Editing a nanobody against an AcrR family regulator

The target was an AcrR family transcriptional regulator from Micrococcaceae. The site was a mostly helical surface, where a hydrophobic patch lay beside an acidic stretch and a few basic side chains.

Target sequence: MNKPPSEAVRTAAEGQDFETTDLASRRKSSRGRLDLGLILRTGAELIEDESIHQLSMRNLAARLGVQAMSLYRYVPSRDVLIDGIVELVLEDLESNPEVHKEATEGWESFVRRLSHGFRKVAQEHPQVFPVIATRPPEAPWIRPPMRSLTWINRFLQALRESGFSEEATVRAYRAYSSFLLGHLLLELAGADVDISDVGPESGSCGAHDDARGSDLSEYPFIEELEPKLRENHAGEEFERALDRTISYIAQLKDA

Starting nanobody (VHH) sequence: QVQLQESGGGLVQSGGSLRLSCAASRNDVFFSNMGWYRQAPGNQRELVASINFFGIANYVDSVKGRFTISRDIAENTVYLQMNSLNPEDTAVYYCKGNLFSLGGNTDYWGKGTQVTVSS

Folding the sequences together gives this model.
Amino acid sequence: MNKPPSEAVRTAAEGQDFETTDLASRRKSSRGRLDLGLILRTGAELIEDESIHQLSMRNLAARLGVQAMSLYRYVPSRDVLIDGIVELVLEDLESNPEVHKEATEGWESFVRRLSHGFRKVAQEHPQVFPVIATRPPEAPWIRPPMRSLTWINRFLQALRESGFSEEATVRAYRAYSSFLLGHLLLELAGADVDISDVGPESGSCGAHDDARGSDLSEYPFIEELEPKLRENHAGEEFERALDRTISYIAQLKDA
Amino acid sequence: QVQLQESGGGLVQSGGSLRLSCAASRNDVFFSNMGWYRQAPGNQRELVASINFFGIANYVDSVKGRFTISRDIAENTVYLQMNSLNPEDTAVYYCKGNLFSLGGNTDYWGKGTQVTVSS
């Protein structure tokens, strides 16, 4: 089984074609050559294989076959380790051809491409993405906070250069980021992926029997709608919610 | 200093294949992302494919299913397997690497290799 920790593409795609790359990296690492790239990759793999809660300097060192003291030369703390992993994963947006597509299509096209780029990151890194979505950034006064100042700035620029006022641009950012991060977190919670370590309190996932088992009689509308509530339309729901968010942002420009 | 060097370009018939390679001059530095860009005469340089250090690849629509990017992280080398080539693929192909550090990143570019697809 191709088990790099990501579920969709990694479970399906990485088994055969990527084995040589993984082995080469492991062979180099097992010779005791420690570097920042190996540390961050192994940390991300540990998060994807187990959970963010299992990421510690001790557990990482054990997985690398080194003493924990050896890691501190490269990353002085768990927080810096997590920040480095987040930065690496977010670089996928800069590598995504859809996000870099030169276009005369304006702000709406940019927002759609960015949204699909973020969704791809969430799908490829389902255990790291919640960390990206919830981890306090260096600029915590930005509401809602996001880890990538680069992408926040590009979003703001796209709208300002399209004629949005300062107030409309900020309101658009707040609506967009709340939609994007919240929707993607909930999409991951509804998938077959176990994301029980999302934040301190987990949302219920479908890995258990029904909530409190067989006693939905106190909740007659949940019981009535249960067959529809079980349906999984994640991709279509994302696109519909994105369309509504873009429509709202367009209304802000006119206001 | 680190340098990126492309190889494997050349002249090929439509429908043919080529494999591009790009090797860094050092393997003791960390590239977080590596990729291939192309530029035809009179056009802007465009991203073709990229691969991160987790092995996750991205492709522009025009090459999906025909091109495959891969990398050897230990050797700081990235490859582009180009199948079913057509004349629109004719361009100078450039390797790009993003040298990662905790305080910032630096982009490095190769000098380019010509790919010519004849009809």

No affinity measurements stood behind this work; structures and outcomes alike were predictions. Residues were numbered sequentially along each chain, without an antibody numbering scheme.

In the starting model, the binder's F30 (CDR1), F53 and F54 (CDR2), and F100 and L102 (CDR3) covered the patch around target L36, G37, L40 and L88. Polar binder residues formed hydrogen bonds to target E91, D92, S95 and K120. Each variant was made from the best design so far, called the template, and compared with it.

Variant 1. The predicted effect of F54G was much weaker binding. In the template, the ring of binder F54 lay against target R41, A44, L88, V89 and H125. Glycine left no side chain to fill that largely nonpolar space, and the variant could not be placed reliably on the target. The ring probably served as an anchor.

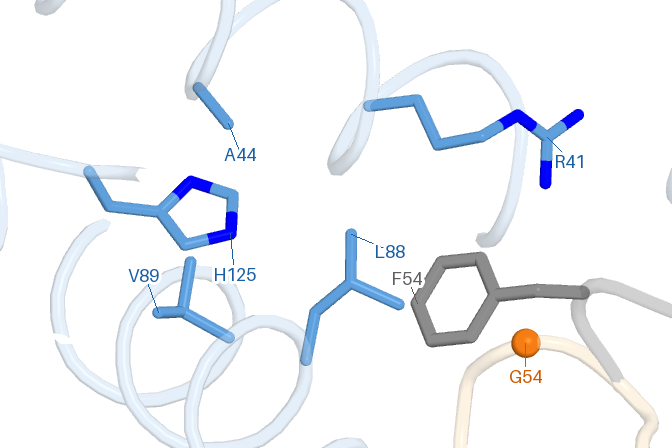
F54G, with the old side chain in gray, the new residue in orange, and target R41, A44, L88, V89 and H125 in blue. In every panel, a dashed line is a polar contact in that particular model; the text follows the consensus of the predictions, so the two can differ.

Variant 2. Applied to this binder, F30Y was predicted to be strongly detrimental to binding. Binder F30 had rested on target G37 and L88, and with tyrosine no dependable complex emerged. The only addition was a hydroxyl, which may have lacked either room or a hydrogen-bond partner on that nonpolar surface.

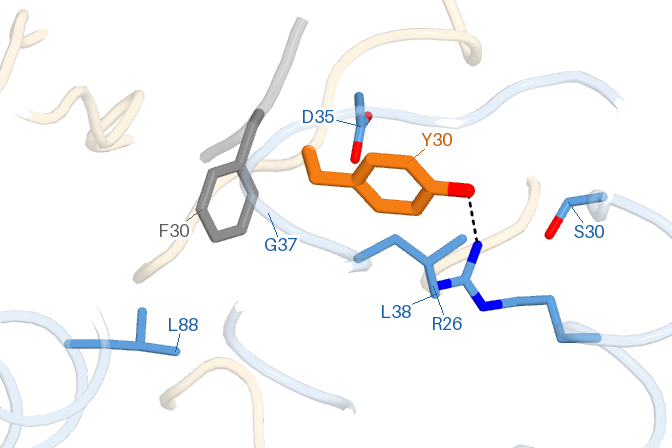
F30Y, shown with target residues including D35, G37, L38 and L88.

Variant 3. The prediction for S32D with F54Y gave their effect on binding as very unfavorable. Binder S32, in CDR1, had hydrogen-bonded to target E91, so aspartate would have put one negative charge beside another. Tyrosine at binder position 54 would have brought a hydroxyl toward target A44, L88 and V89. No clear binding arrangement was found, and either edit could have been responsible.

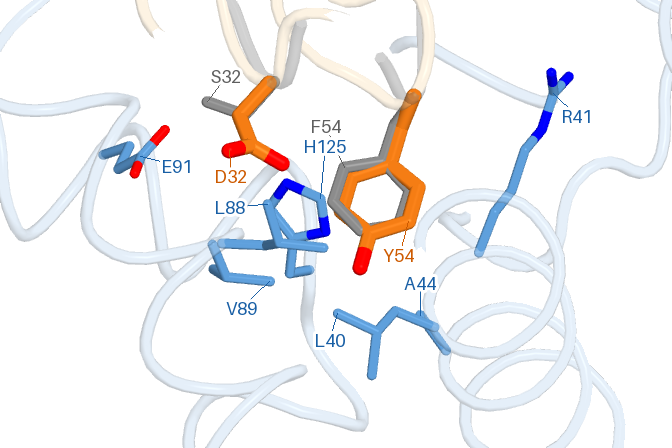
F54Y and S32D laid onto the template's pose, with target residues including A44, L88, V89, E91 and H125.

Variant 4. The expected effect on affinity of D28E with Y59A was detrimental. Binder D28 in CDR1 had only grazed target R33, as Y59 in CDR2 had grazed target P97. Such marginal contacts did not explain the loss, and the variant's own placement was too uncertain to interpret.

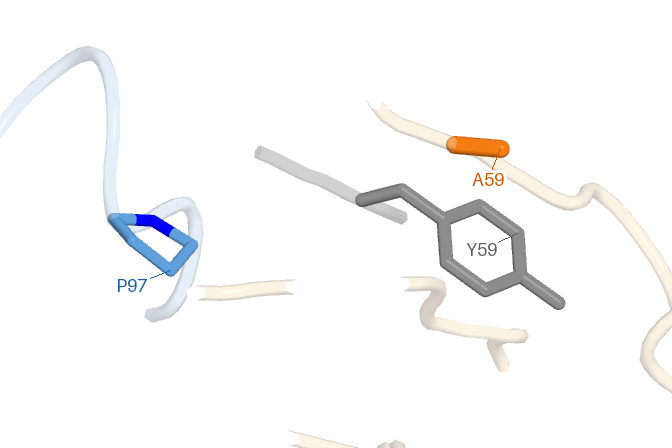
Y59A beside target P97.

Variant 5. N27Y with F54L was expected to weaken the complex greatly. Binder N27, in CDR1, had scarcely reached target K28, whereas F54 had been well seated against target A44, L88, V89 and their neighbors. Leucine kept the hydrophobic character but perhaps could not match the broad, flat ring. With paired edits and no trustworthy pose, the cause remained open.

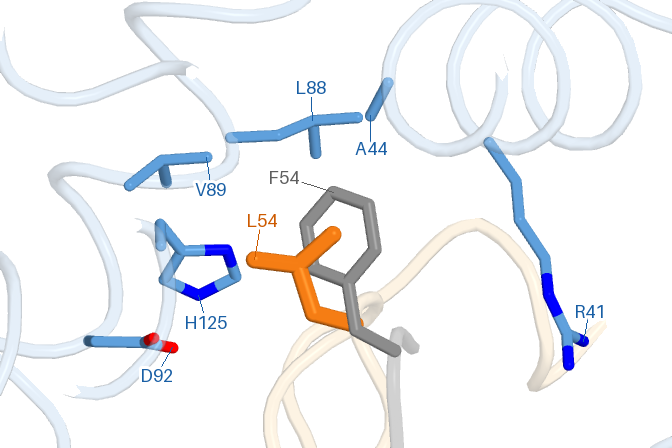
F54L laid onto the template's pose, among target R41, A44, L88, V89, D92 and H125.

Variant 6. With F54Q and F100L, the binder was predicted to bind far less readily. Binder F100 had spread across target L36, L40, E87, L88 and E91, and leucine offered less surface for that job. Glutamine meanwhile put a polar amide in place of the F54 ring. Disturbing both hydrophobic contacts plausibly explained why no convincing complex formed in the model.

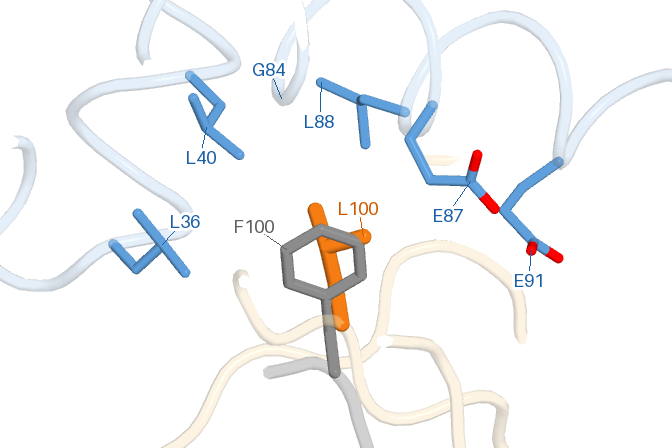
F100L with target L36, L40, G84, E87, L88 and E91.

Variant 7. The predicted effect of N58P was weaker binding. Binder N58, in CDR2, had leaned on target N96 and P97 and hydrogen-bonded to target K120. Proline could not supply that side-chain bond and may also have strained the backbone, though no reliable pose was available to check this.

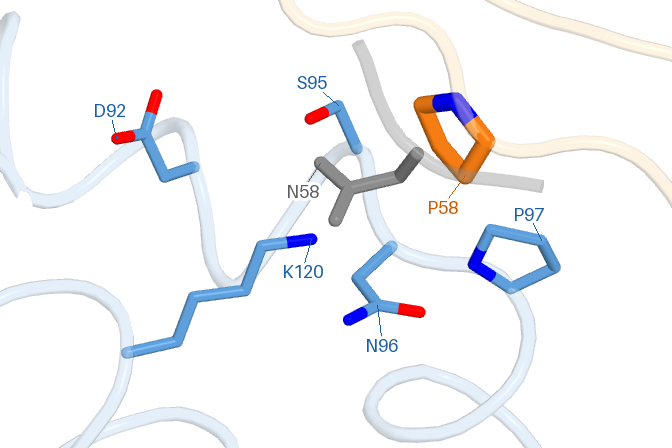
N58P with target D92, S95, N96, P97 and K120.

Variant 8. Applied together, S32L and S50N were predicted to be highly detrimental to binding. Binder S32 had hydrogen-bonded to target E91, and binder S50, in CDR2, to the backbone of target S95. Leucine removed a hydroxyl and asparagine lengthened the polar reach. The variant found no settled position, perhaps because one or both sites suited only a small side chain.

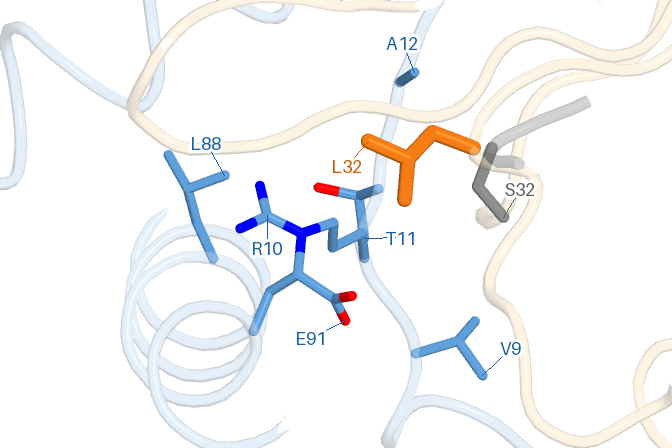
S32L with target residues including A12, L88 and E91.

Variant 9. The prediction for N98R gave its effect on binding as favorable. Binder N98, in CDR3, had hydrogen-bonded to target E91, while the arginine only brushed target E91 and E94. The binder shifted, and its N58 gained a hydrogen bond to target D92. A positive charge near this acidic stretch probably helped even without close pairing. N98R was carried forward into the template.

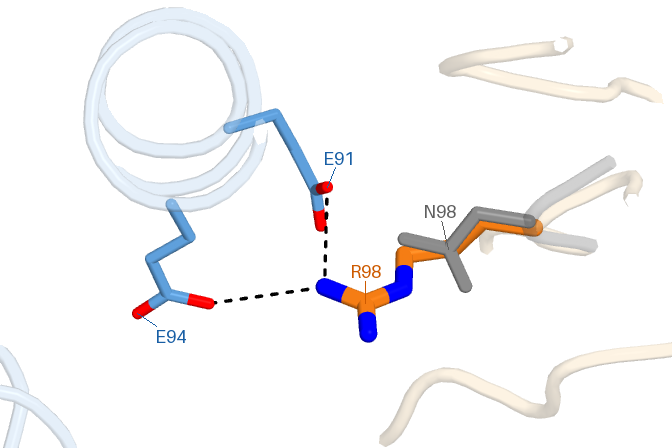
N98R near target E91 and E94.

Variant 10. The expected effect on affinity of S32Y with N58L was severely detrimental. In the new template, binder S32 lay lightly against target L88 and E91, while binder N58 hydrogen-bonded to target D92 and K120 and rested on P97. Leucine could not make those bonds, and tyrosine may have crowded the interface. The variant could not be positioned with confidence.

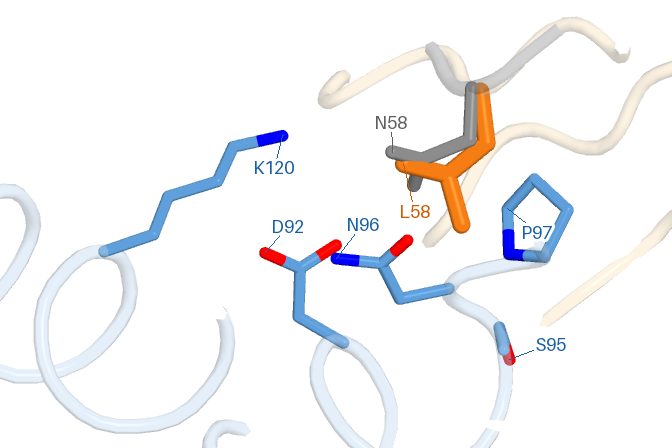
N58L laid onto the template's pose, with target D92, S95, N96, P97 and K120.

Variant 11. N52T with I56K, both in CDR2, was expected to strengthen the complex. Binder T52 kept the hydrogen bond to target D92 and added close packing against it. Where binder I56 had simply touched target E124, K56 formed a salt bridge, although it also pressed against the like-charged target K120. As the pose moved, binder F54 lost contact with target R41, and binder N58 lost its bonds to target D92 and K120. The gains apparently outweighed these costs, and both edits entered the template, with neither tested alone.

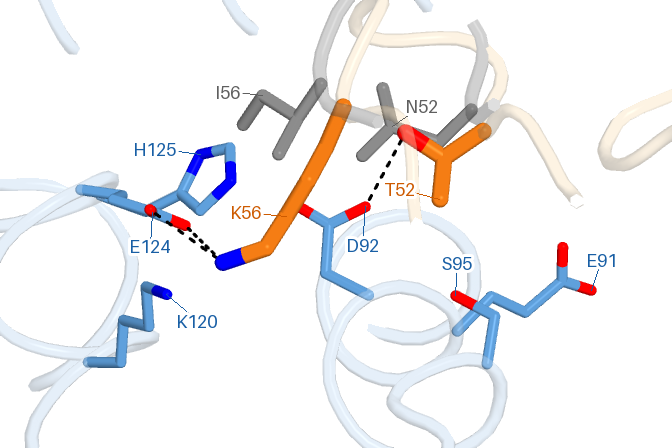
I56K and N52T with target residues including D92, K120 and E124.

Variant 12. With G55T and N58Y, the binder was predicted to bind less readily. Binder G55, in CDR2, had made no lasting contact, and threonine just reached target R41. Binder Y58 lay across target S95, N96 and P97 but gave up the hydrogen bond that N58 now made to the S95 backbone. In the shifted pose, binder R98 gained a salt bridge to target E91, while binder S32 lost its hydrogen bond there. The added contacts seemingly did not repay the lost bonds.

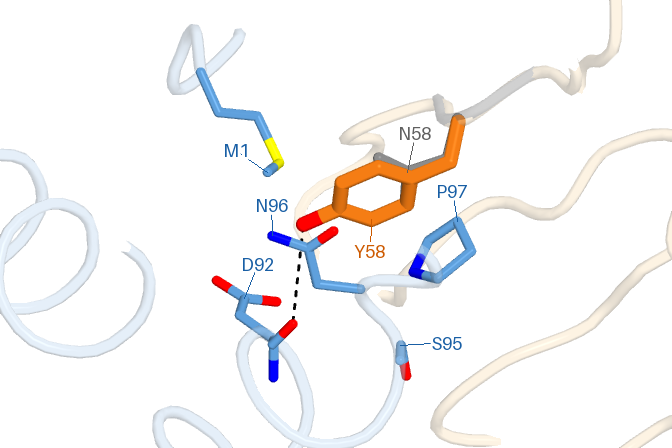
N58Y, with the template laid onto the new pose, near target D92, S95, N96 and P97.

Variant 13. The predicted effect of F53L was weaker binding. Binder F53 had sat against target R41 and L88, with a backbone hydrogen bond to R41. Leucine kept both neighbors and added target G37, and binder F54 regained target R41, but the hydrogen bond disappeared as the binder moved. The ring may have held the loop in a more useful position.

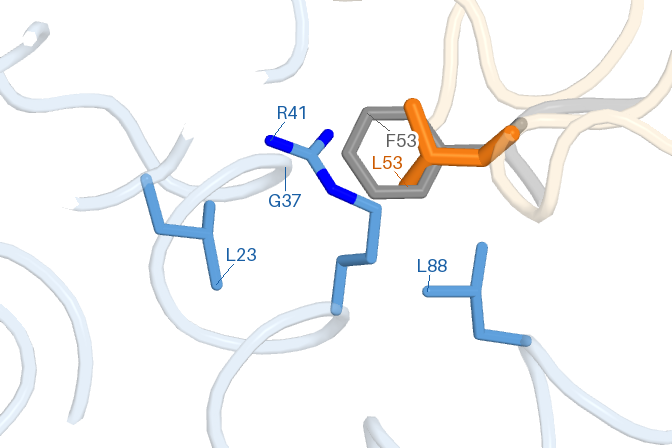
F53L with target residues including G37, R41 and L88.

Variant 14. Applied to the template, G55D and N105S were predicted to be beneficial for binding. Binder D55 formed a salt bridge with target R41, where glycine had had no steady partner. In CDR3, binder N105 had hydrogen-bonded to target E91, and the shorter serine only skimmed target E87 and E91. The pose adjusted, and binder R98 gained a salt bridge to E91. Better charge pairing was a plausible cause, though credit could not be divided between the edits. Both were carried forward.

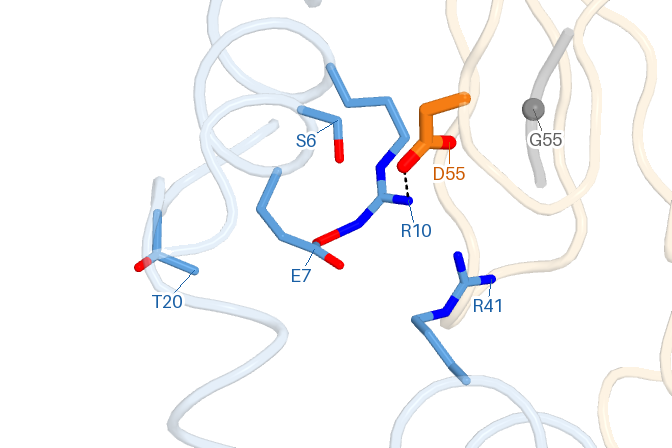
G55D with target residues including E7, R10 and R41.

Variant 15. The prediction for V29L gave its effect on binding as unfavorable. Neither valine nor leucine at this CDR1 position made steady contact with the target. The binder nevertheless moved, with its K56 leaving target K120 and its N58 bonding there instead. The contacts offered no clear explanation; the larger side chain may have altered the loop from within.

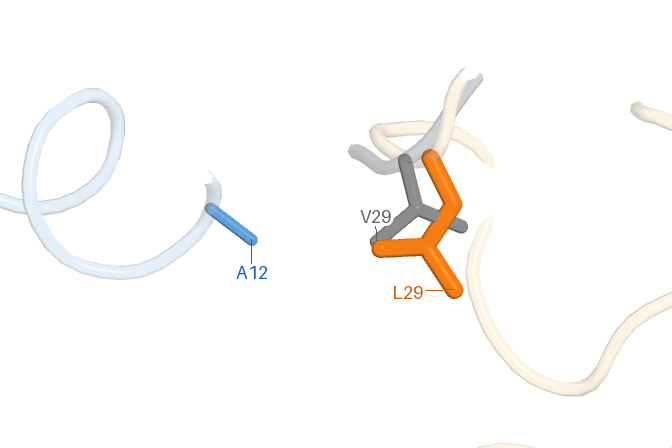
V29L, with the template laid onto the new pose, and target A12.

Variant 16. For F30P with G103D, essentially no effect on affinity was expected. Binder F30 had covered target G37 and L88, whereas proline met target D35 and L38 in a shifted pose. Binder position 103, in CDR3, had no consistent partner before or after. Binder T52 lost its hydrogen bond to target D92, and binder F53 traded target L40 for L38. Gains and losses may have balanced, and the template was kept.

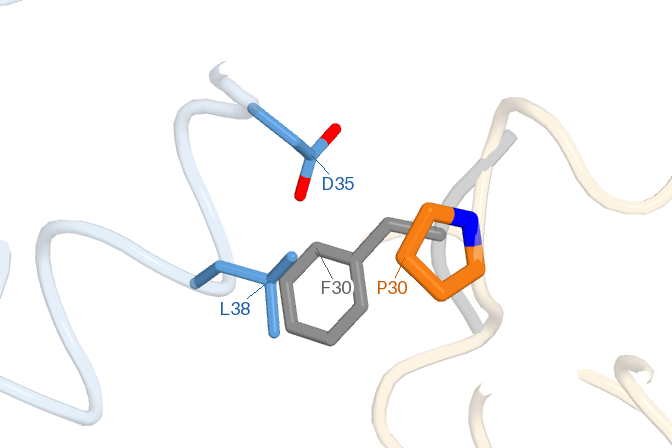
F30P, with the template laid onto the new pose, beside target D35 and L38.

Variant 17. V29L with F30P was expected to weaken the complex. Binder L29 again had no stable target contact, and this time P30 only grazed target G37, leaving the ring's contact with target L88 unreplaced. The pose changed, costing binder T52 its bond to target D92 and binder F53 its contact with target L40. Since V29L had been unfavorable alone, the loss could not be pinned on proline.

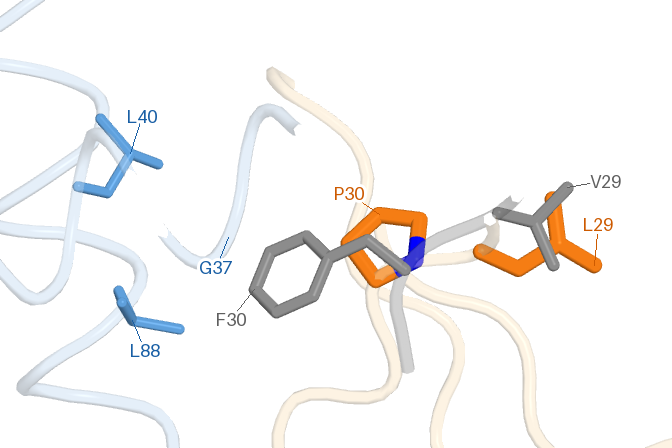
F30P and V29L with target G37, L40 and L88.

The best design overall was variant 14, carrying N52T, G55D, I56K, N98R and N105S. It was predicted to bind far better than the starting nanobody, with moderate confidence in the modelled interface.

Final sequence: QVQLQESGGGLVQSGGSLRLSCAASRNDVFFSNMGWYRQAPGNQRELVASITFFDKANYVDSVKGRFTISRDIAENTVYLQMNSLNPEDTAVYYCKGRLFSLGGSTDYWGKGTQVTVSS

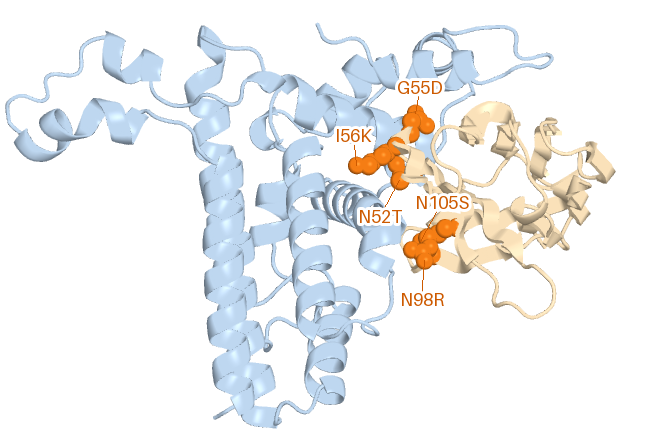
The whole final complex, with the target in pale blue, the binder in pale orange, and side chains that differ from the start as orange spheres.

The predictions favored an aromatic center on this target's hydrophobic patch. Binder F53, F54 and F100 gathered around target L88, supported by binder F30, with binder L102 reaching target L36, V75 and V80. Single edits supported phenylalanine at positions 53 and 54, while the case for F100 rested on its contacts and a paired edit.

Around that center, the predictions favored complementary charges: binder D55 against target R41, binder K56 against target E124, and binder R98 against target E91 and E94. Only R98 was tested alone. Compact polar residues at binder positions 32, 33, 50, 52 and 58 supplied hydrogen bonds to target E91, D92 and S95.

The changes to avoid, by the same predictions, were shrinking F53, removing the F54 ring, adding a hydroxyl to F30, enlarging V29 and putting proline at position 58. Variants with other replacements at binder positions 54 or 58, or with bulk or negative charge at position 32, also fared worse, although always alongside another edit.